How does a small protein hold on to a surface that mixes positive charges, hydroxyl groups and exposed hydrophobic side chains? Polar groups give up contact with water when they are covered and need new partners, while nonpolar ones need a close fit. That is the problem posed by this site on a CopY family transcriptional regulator from Thermoproteaceae.

Target sequence: MVSTEKRRLLTIGPLEADIIGILGRLKEATANEIWNELNKAGRKTAYTTILTVLSRLYTRGLVAKRQKAMNNAKQYVYKLTITDEMKYDLIRQHIYIIGRMFGSEGLNIMAKLLLDYGPTYNYDDLGDEYM

Starting minibinder, 80 residues long: MDEYDKLFKELKKKVDKEDYKIILGKGGNEDLEDHLENLRKHLKKLEKRGNKKAAKLLKALIKKIIEEDEQLYKEDEQNQ

Computed backbone of the complex, before any changes:
Amino acid sequence: MVSTEKRRLLTIGPLEADIIGILGRLKEATANEIWNELNKAGRKTAYTTILTVLSRLYTRGLVAKRQKAMNNAKQYVYKLTITDEMKYDLIRQHIYIIGRMFGSEGLNIMAKLLLDYGPTYNYDDLGDEYM
Amino acid sequence: MDEYDKLFKELKKKVDKEDYKIILGKGGNEDLEDHLENLRKHLKKLEKRGNKKAAKLLKALIKKIIEEDEQLYKEDEQNQ
């Protein structure tokens, strides 16, 4: 029997990536804190869209939420639950897609770009280059 | 101007400051379900007060949130 559980394809959209990056930097955050970080980066997104995306990330097991008491009001704080395995799978998916589009040439270009910029680039920054 | 921006702009005109703060949800730190429940409760209040314009707009906002959640759910299924 060769069958192992087939890994689920991880698909992360641009807003999801931004929220994941914010949670990575803050370690944990409320939806309001996430919304404020997006606004500081110039990303105009409705607050309710942030709630919807967090709900989907929670359902997919990419974030956890916990309720904490604050002034007798319910408050949810979110944090990443993305494992190293999930990170590797997401990176493999991007490599796979680039290879499908451009073959070994695409992978060589990616390696060159990573050598030129990767070690010194601040990838925690929400920059607007590809937003 | 996206549809949320239009809805919130019009709602701000049709409700008082305290109602608008509830509808906006900012600072409440609820999850999606708690926020939707709060919006539905507030819709009933607007209807009881006879504020038909605000109630129509809030109903549209609730519908938009639900439609967006359903669209993201369908996208998740297609990517699984």
């Amino acid at each position: 029997m060769v069958s192992t559980e087939k890994r689920r394809l991880l698909t992360i959209g641009p807003l999801e990536a931004d929220i994941i990056g914010i949670l990575g930097r803050l370690k944990e955050a409320t939806a309001n804190e996430i919304w404020n970080e997006l606004n500081k980066a110039g990303r105009k997104t409705a607050y309710t869209t942030i709630l919807t995306v967090l709900s989907r990330l929670y359902t997919r097991g990419l974030v956890a939420k916990r309720q904490k008491a604050m002034n007798n009001a319910k408050q949810y704080v979110y944090k990443l639950t993305i494992t190293d395995e999930m990170k590797y799978d997401l990176i493999r998916q991007h490599i796979y897609i680039i290879g499908r589009m451009f073959g070994s040439e695409g992978l060589n270009i990616m390696a060159k770009l990573l050598l030129d910029y990767g070690p010194t680039y601040n990838y925690d920054d929400l920059g607007d280059e590809y937003m | 101007m996206d549809e949320y921006d239009k809805l919130f702009k019009e709602l701000k005109k049709k409700v008082d400051k305290e109602d608008y703060k509830i509808i906006l949800g900012k600072g409440g730190n609820e999850d999606l379900e708690d926020h939707l429940e709060n919006l539905r409760k507030h819709l009933k209040k607007l209807e009881k007060r006879g504020n038909k314009k605000a109630a129509k707009l809030l109903k549209a906002l609730i519908k938009k949130i639900i439609e967006e959640d359903e669209q993201l759910y369908k996208e998740d299924e297609q990517n699984q």

The target's helices present Trp35, Leu51, several threonines, Arg56 and Arg60, and its strands add Lys65, Lys74 and Tyr76. Each candidate makes one replacement in the best design so far, called the incumbent. All structures here come from modelling, and every effect on binding is predicted from those structures rather than measured.

## Candidate 1: Asp31Phe

Asp31, in a binder loop, forms a salt bridge with the target's Lys65 and rests against its Tyr76. What happens with an aromatic ring here?

Prediction: The modelled interaction gets weaker. No reliable bound arrangement emerges, but phenylalanine cannot pair with lysine's charge as aspartate does, which is a likely cause.

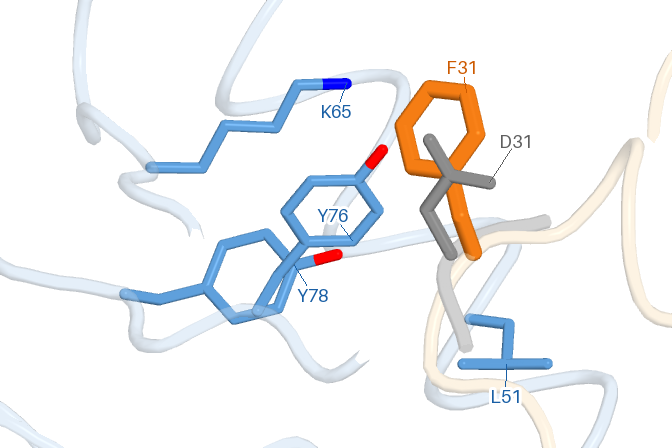
Asp31Phe, with the old side chain in gray, the new one in orange, and target residues Leu51, Lys65, Tyr76 and Tyr78 in blue. Only one of the repeated predictions is pictured each time, with dashes for its possible hydrogen bonds; a bond that most other predictions lack is treated as absent in the text.

## Candidate 2: Tyr4Arg

Tyr4, in the binder's first helix, lies against the target's Ala46. How does arginine compare?

Prediction: Predicted binding is weaker, and the binder's placement becomes uncertain. A flexible, charged chain is probably a poor substitute for a ring beside alanine's methyl group.

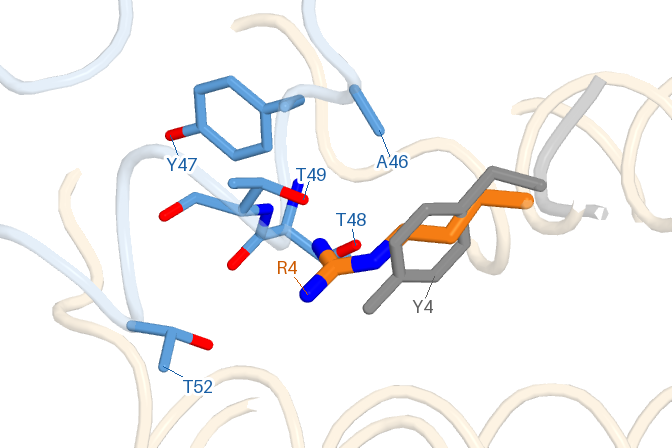
Tyr4Arg, laid onto the earlier design's pose, with target residues Ala46, Tyr47, Thr48 and Thr49.

## Candidate 3: Tyr73Gln

In the binder's fourth helix, Tyr73 leans on the target's Arg56. What does a smaller, polar glutamine do?

Prediction: Predicted binding is about the same, so the incumbent stays. Glutamine also reaches Arg56, suggesting that this contact needs no ring.

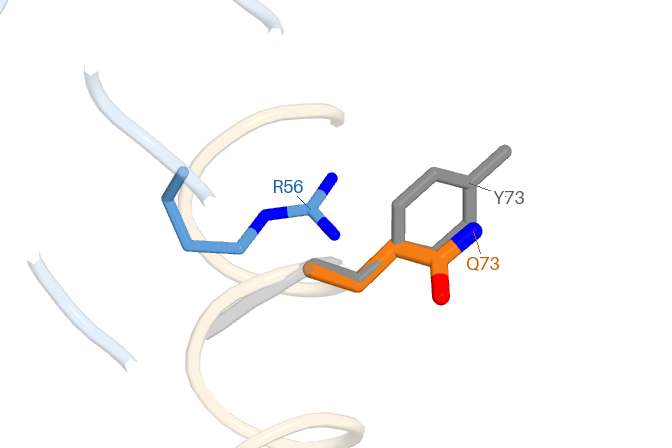
Tyr73Gln beside the target's Arg56.

## Candidate 4: Asp31Leu

Leucine branches like aspartate but carries no charge. How does it fare at binder position 31, where aspartate meets the target's Lys65 and Tyr76?

Prediction: The result is weaker predicted binding, with no dependable picture of the complex. Two differently shaped hydrophobic residues now point to the lost carboxylate as the probable cost.

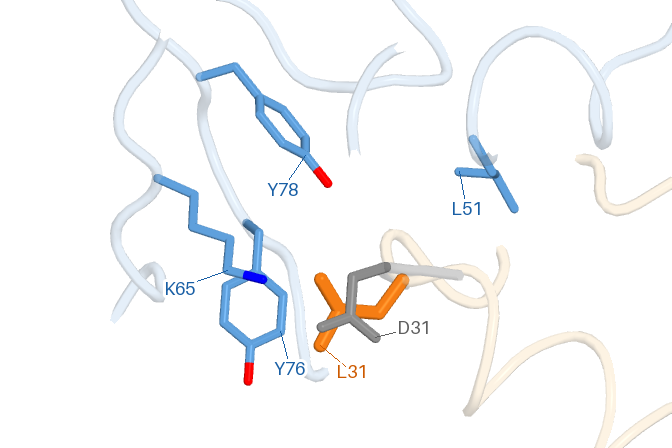
Asp31Leu among target residues Leu51, Lys65, Tyr76 and Tyr78.

## Candidate 5: Asn29Gly

The binder's loop residue Asn29 touches the target's Thr30 and Gln75 and hydrogen bonds to Thr30 and the backbone of Asn32. Its own backbone bonds to that of the target's Tyr76. What follows from removing the side chain?

Prediction: The modelled interaction is essentially unchanged, and asparagine stays. Glycine keeps the backbone bond, and binder Leu32 gains contact with target Thr52. The binder's Asp69 loses its salt bridge to Arg56, and its Tyr73 and Asn79 lose their contacts. These changes do not readily explain the even result.

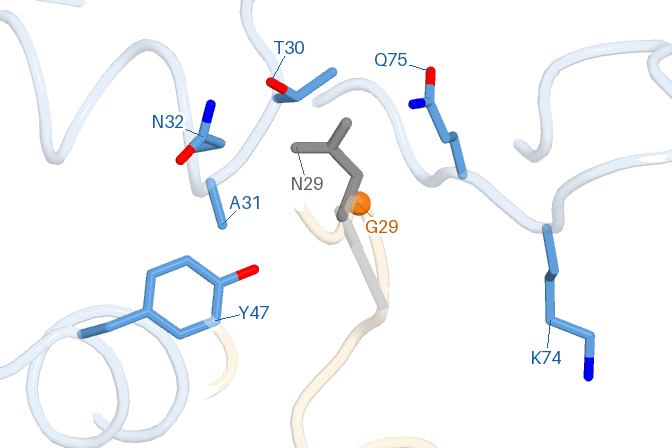
Asn29Gly with target residues Thr30, Asn32, Lys74 and Gln75.

## Candidate 6: Leu32Phe

Leu32, in the binder's third helix, sits against the target's Leu51 and Ser55. Does a larger hydrophobic group make a difference?

Prediction: Predicted binding holds level, so leucine remains. The ring keeps both contacts and adds the target's Thr52, so there seems to be room for bulk but little reward.

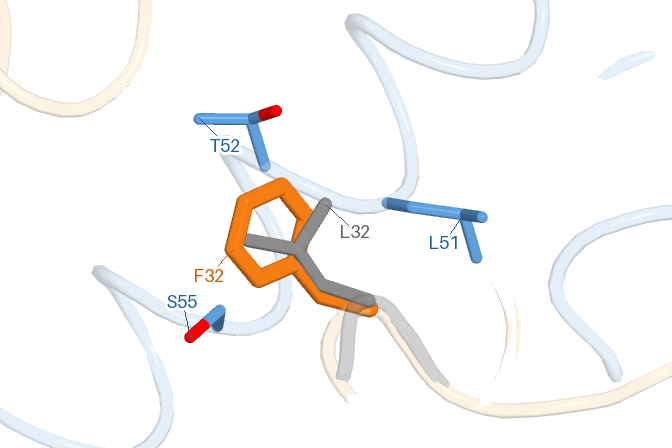
Leu32Phe with the target's Leu51, Thr52 and Ser55.

## Candidate 7: Lys26Trp

Lys26, in a binder loop, lies against the target's Trp35. What if tryptophan faces tryptophan?

Prediction: The modelled interaction gets weaker, and the binder cannot be placed with confidence. Lysine's slender chain may fit along the target's ring in a way that a second rigid ring cannot.

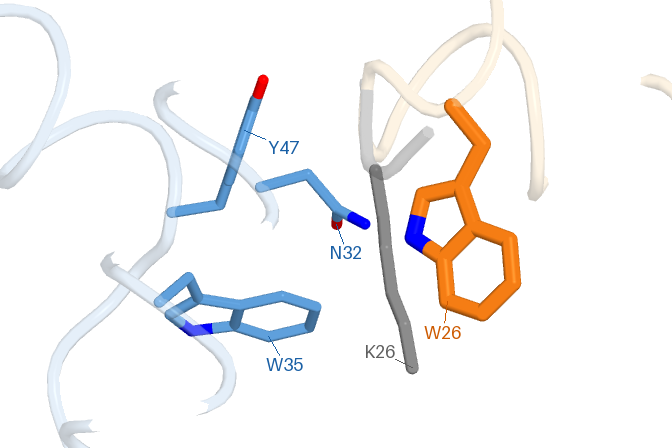
Lys26Trp near target residues Asn32, Trp35 and Tyr47.

## Candidate 8: Asp76Gln

Asp76, in the binder's fourth helix, forms salt bridges with the target's Arg56 and Arg60 but also lies near its negatively charged Glu16. How does a neutral amide shift the balance?

Prediction: There is no appreciable change in predicted binding, and the replacement is set aside. Glutamine keeps only a contact with Arg60. Lost attraction and relieved repulsion may roughly cancel.

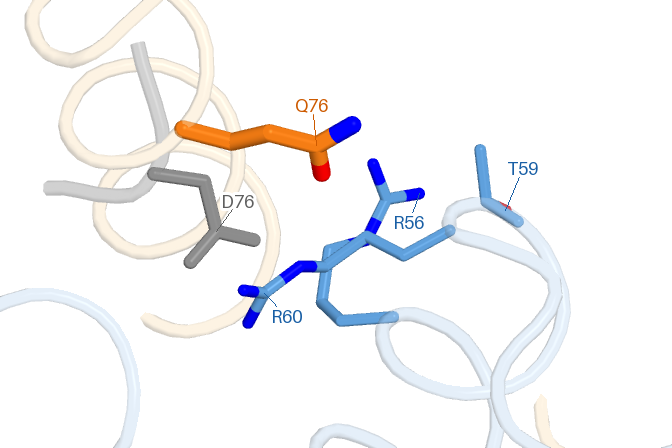
Asp76Gln with the target's Arg56, Thr59 and Arg60.

## Candidate 9: Asn79Gln

Asn79, in the binder's tail, touches the target's Thr11. What does an extra methylene group do?

Prediction: The modelled interaction stays much as it is, as does the incumbent. Glutamine adds a hydrogen bond to Thr11 and touches the target's Arg8, but contacts from a presumably mobile chain end may be worth little.

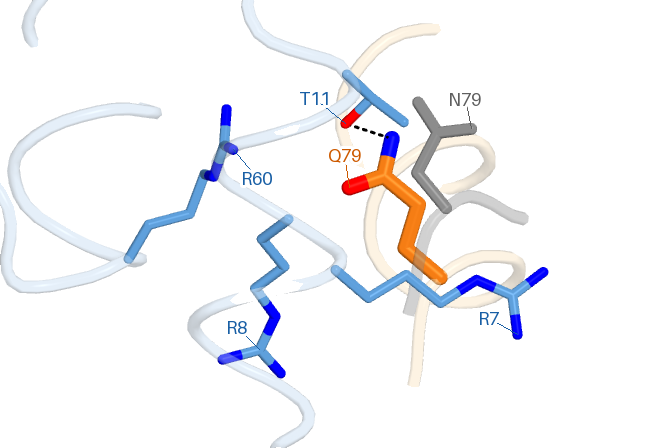
Asn79Gln with target residues Arg7, Arg8, Thr11 and Arg60.

## Candidate 10: Tyr73Ile

Where the binder's Tyr73 meets the target's Arg56, how does a branched hydrocarbon perform?

Prediction: Predicted binding is similar, and tyrosine is retained. Isoleucine still touches Arg56, although binder Asp69 loses its salt bridge to that arginine. Position 73 appears to accept quite different chemistries.

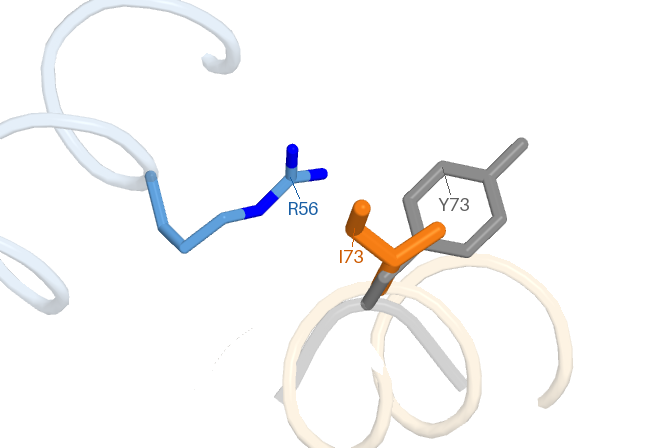
Tyr73Ile next to the target's Arg56.

## Candidate 11: Leu24Asp

Leu24, in the binder's second helix, only grazes the target's Tyr47. What comes of a short, acidic side chain here?

Prediction: Predicted binding is much stronger, and this candidate becomes the incumbent. Asp24 is still only marginally in contact with Tyr47, but the binder's Lys26 now settles against that ring. The replacement may help position the neighbouring loop, though the contacts alone do not explain so large an effect.

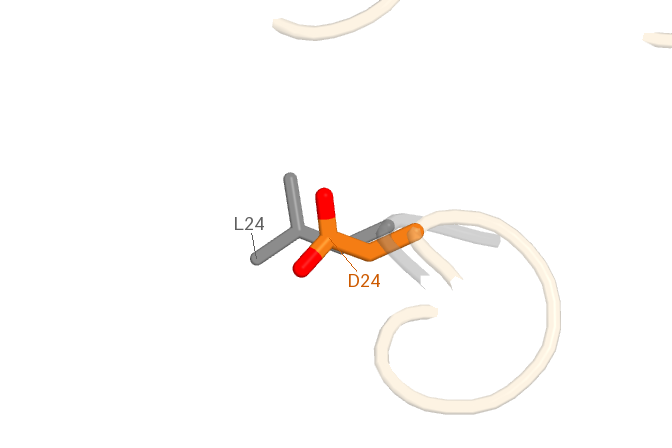
Leu24Asp, with no target residue close enough to be drawn.

## Candidate 12: Tyr4Thr

With Asp24 in place, the binder's Tyr4 still rests on the target's Ala46. What happens with threonine, which has a hydroxyl but no ring?

Prediction: The modelled interaction gets much weaker. Thr4 makes no lasting contact with the target, and binder Leu72 leaves target Thr52, although the backbone of binder Gly27 gains a hydrogen bond to target Asn32. Together with the arginine result, this suggests that both the reach and the flat face of tyrosine matter.

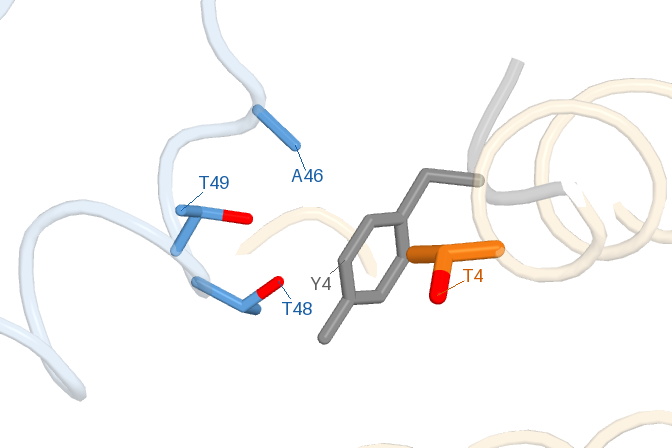
Tyr4Thr with target residues Ala46, Thr48 and Thr49.

## Candidate 13: Asp76Thr

In the current incumbent, Asp76 touches the target's Arg60 and makes a backbone hydrogen bond to its Arg8. How does a small, neutral threonine compare?

Prediction: The modelled interaction gets stronger, so Thr76 is carried forward with Asp24. Threonine merely brushes the target's Thr11, Glu16 and Arg60. Removing a negative charge near Glu16 may help, but glutamine does that without benefit in the starting design, so threonine's compact shape or the changed background probably matters too.

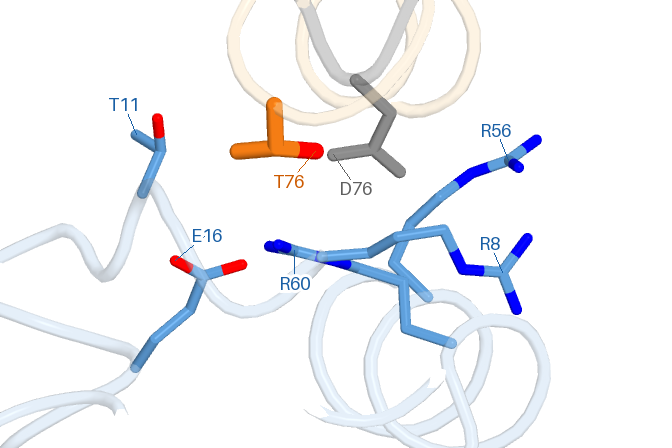
Asp76Thr among the target's Arg8, Thr11, Glu16, Arg56 and Arg60.

## Candidate 14: Phe8Thr

Phe8, in the binder's first helix, makes only glancing contact with the target's Thr48. What is the effect of exchanging it for threonine?

Prediction: Predicted binding is far weaker. Thr8 has no persistent target contact, while binder Gln80 gains one with target Arg8. Such small interface changes leave the result unexplained; the ring may instead support the binder's own fold.

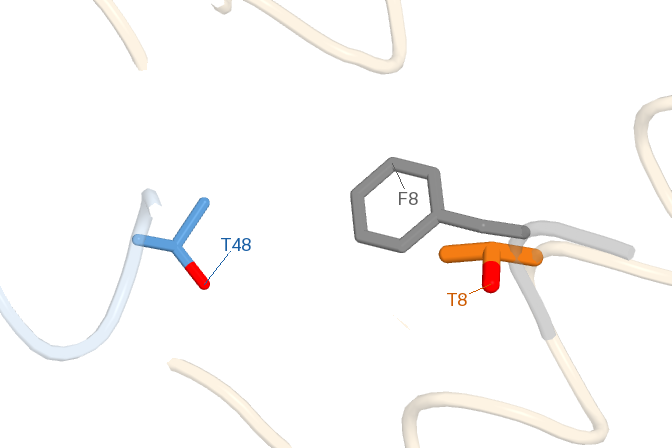
Phe8Thr beside the target's Thr48.

## Candidate 15: Glu30Leu

The binder's loop residue Glu30 lightly touches the target's Leu51, Lys74 and Tyr76. What does trading its charge for hydrocarbon do?

Prediction: Stronger predicted binding makes this the new incumbent. Leu30 lies against Lys74, and the binder's Asp34 gains a salt bridge to that lysine and a hydrogen bond to Tyr76. Binder Asn29 adds a hydrogen bond to target Gln75. Leucine plausibly supports the lysine's carbon chain while leaving its charged tip free for Asp34.

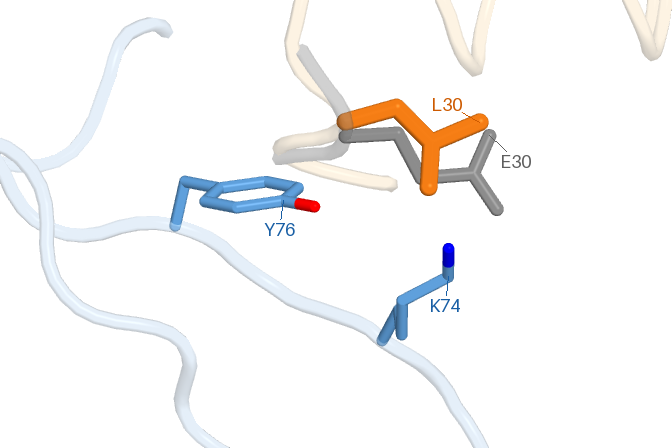
Glu30Leu with target residues Lys74 and Tyr76.

## Candidate 16: Asn29Val

The binder's Asn29 now hydrogen bonds to the target's Thr30 and Gln75 and to the backbones of Asn32 and Tyr76. How does valine behave in its place?

Prediction: The modelled interaction gets far weaker. Valine touches the target's Lys74 and Gln75 but makes none of those bonds. The binder also loses the Leu30 contact with Lys74, the Asp34 bond to Tyr76 and the packing of Glu68 against Thr49. A nonpolar branch so near the backbone probably distorts the loop.

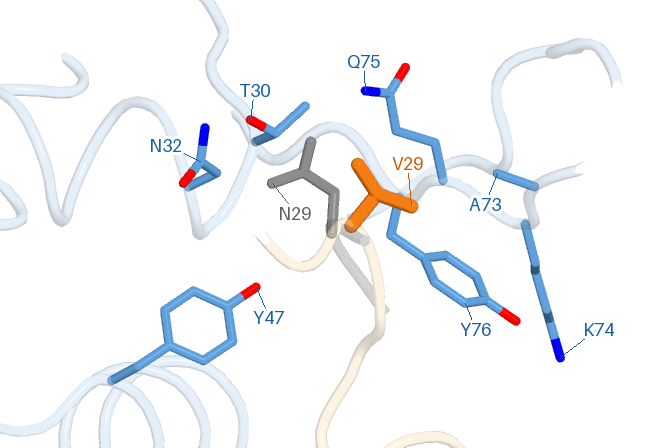
Asn29Val with the target's Thr30, Asn32, Lys74, Gln75 and Tyr76.

## Candidate 17: Asn29Ser

Serine is polar like asparagine, but shorter. What does it make of the same hydrogen-bonding partners at binder position 29?

Prediction: Predicted binding is weaker, and asparagine stays. Serine keeps the backbone bond to target Tyr76 and still touches Thr30 and Gln75, but the other hydrogen bonds disappear. Since glycine is tolerated in the starting design, those bonds may matter mainly once the later replacements are present, or glycine's flexibility may offset their loss.

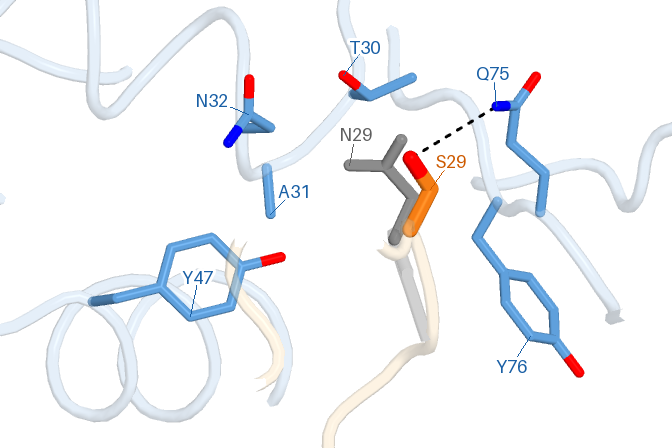
Asn29Ser with target residues Thr30, Asn32, Gln75 and Tyr76.

## The best design and what the target wants

Candidate 15 ranks highest, combining Leu24Asp, Glu30Leu and Asp76Thr. Its interface is modelled with confidence, and its predicted binding is much stronger than that of the starting design.

Final sequence: MDEYDKLFKELKKKVDKEDYKIIDGKGGNLDLEDHLENLRKHLKKLEKRGNKKAAKLLKALIKKIIEEDEQLYKETEQNQ

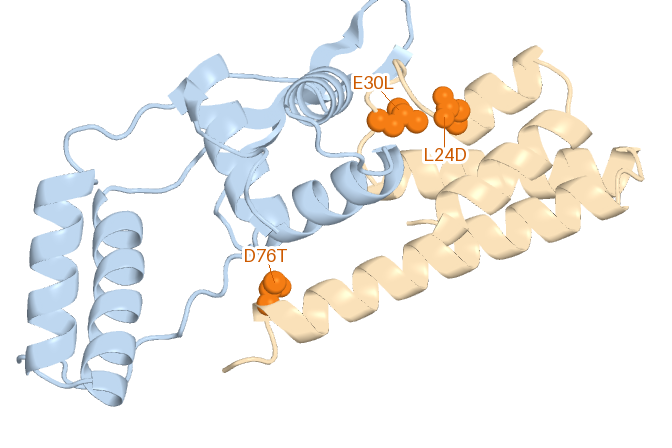
The whole final complex, with the target in pale blue, the binder in pale orange and the side chains that differ from the start as orange spheres.

Against the target's strands, the predictions favor a binder that combines well-placed polar groups with a little hydrocarbon. Asn29 supplies an amide and a backbone pairing with target Tyr76, Leu30 packs along target Lys74, and the carboxylates of Asp31 and Asp34 meet target Lys65 and Lys74.

Against the target's helices, the favored design places a slender Lys26 on Trp35 and Tyr47, and Leu32 and His35 on Leu51. Its fourth helix lays Ile65 and Leu72 over target threonines, bonds Glu68 to Thr49, and offers the acidic Asp69 and Glu77 to Arg56. At the binder's margins, the predictions prefer aromatic rings at positions 4 and 8, aspartate over leucine at 24, and threonine over aspartate at 76. Positions 32, 73 and 79 tolerate the alternatives tried.

The predictions argue against hydrophobic residues at binder position 31, tryptophan at 26, and valine or serine at 29. They also discourage removing the rings at 4 and 8, however little of the target those rings appear to touch.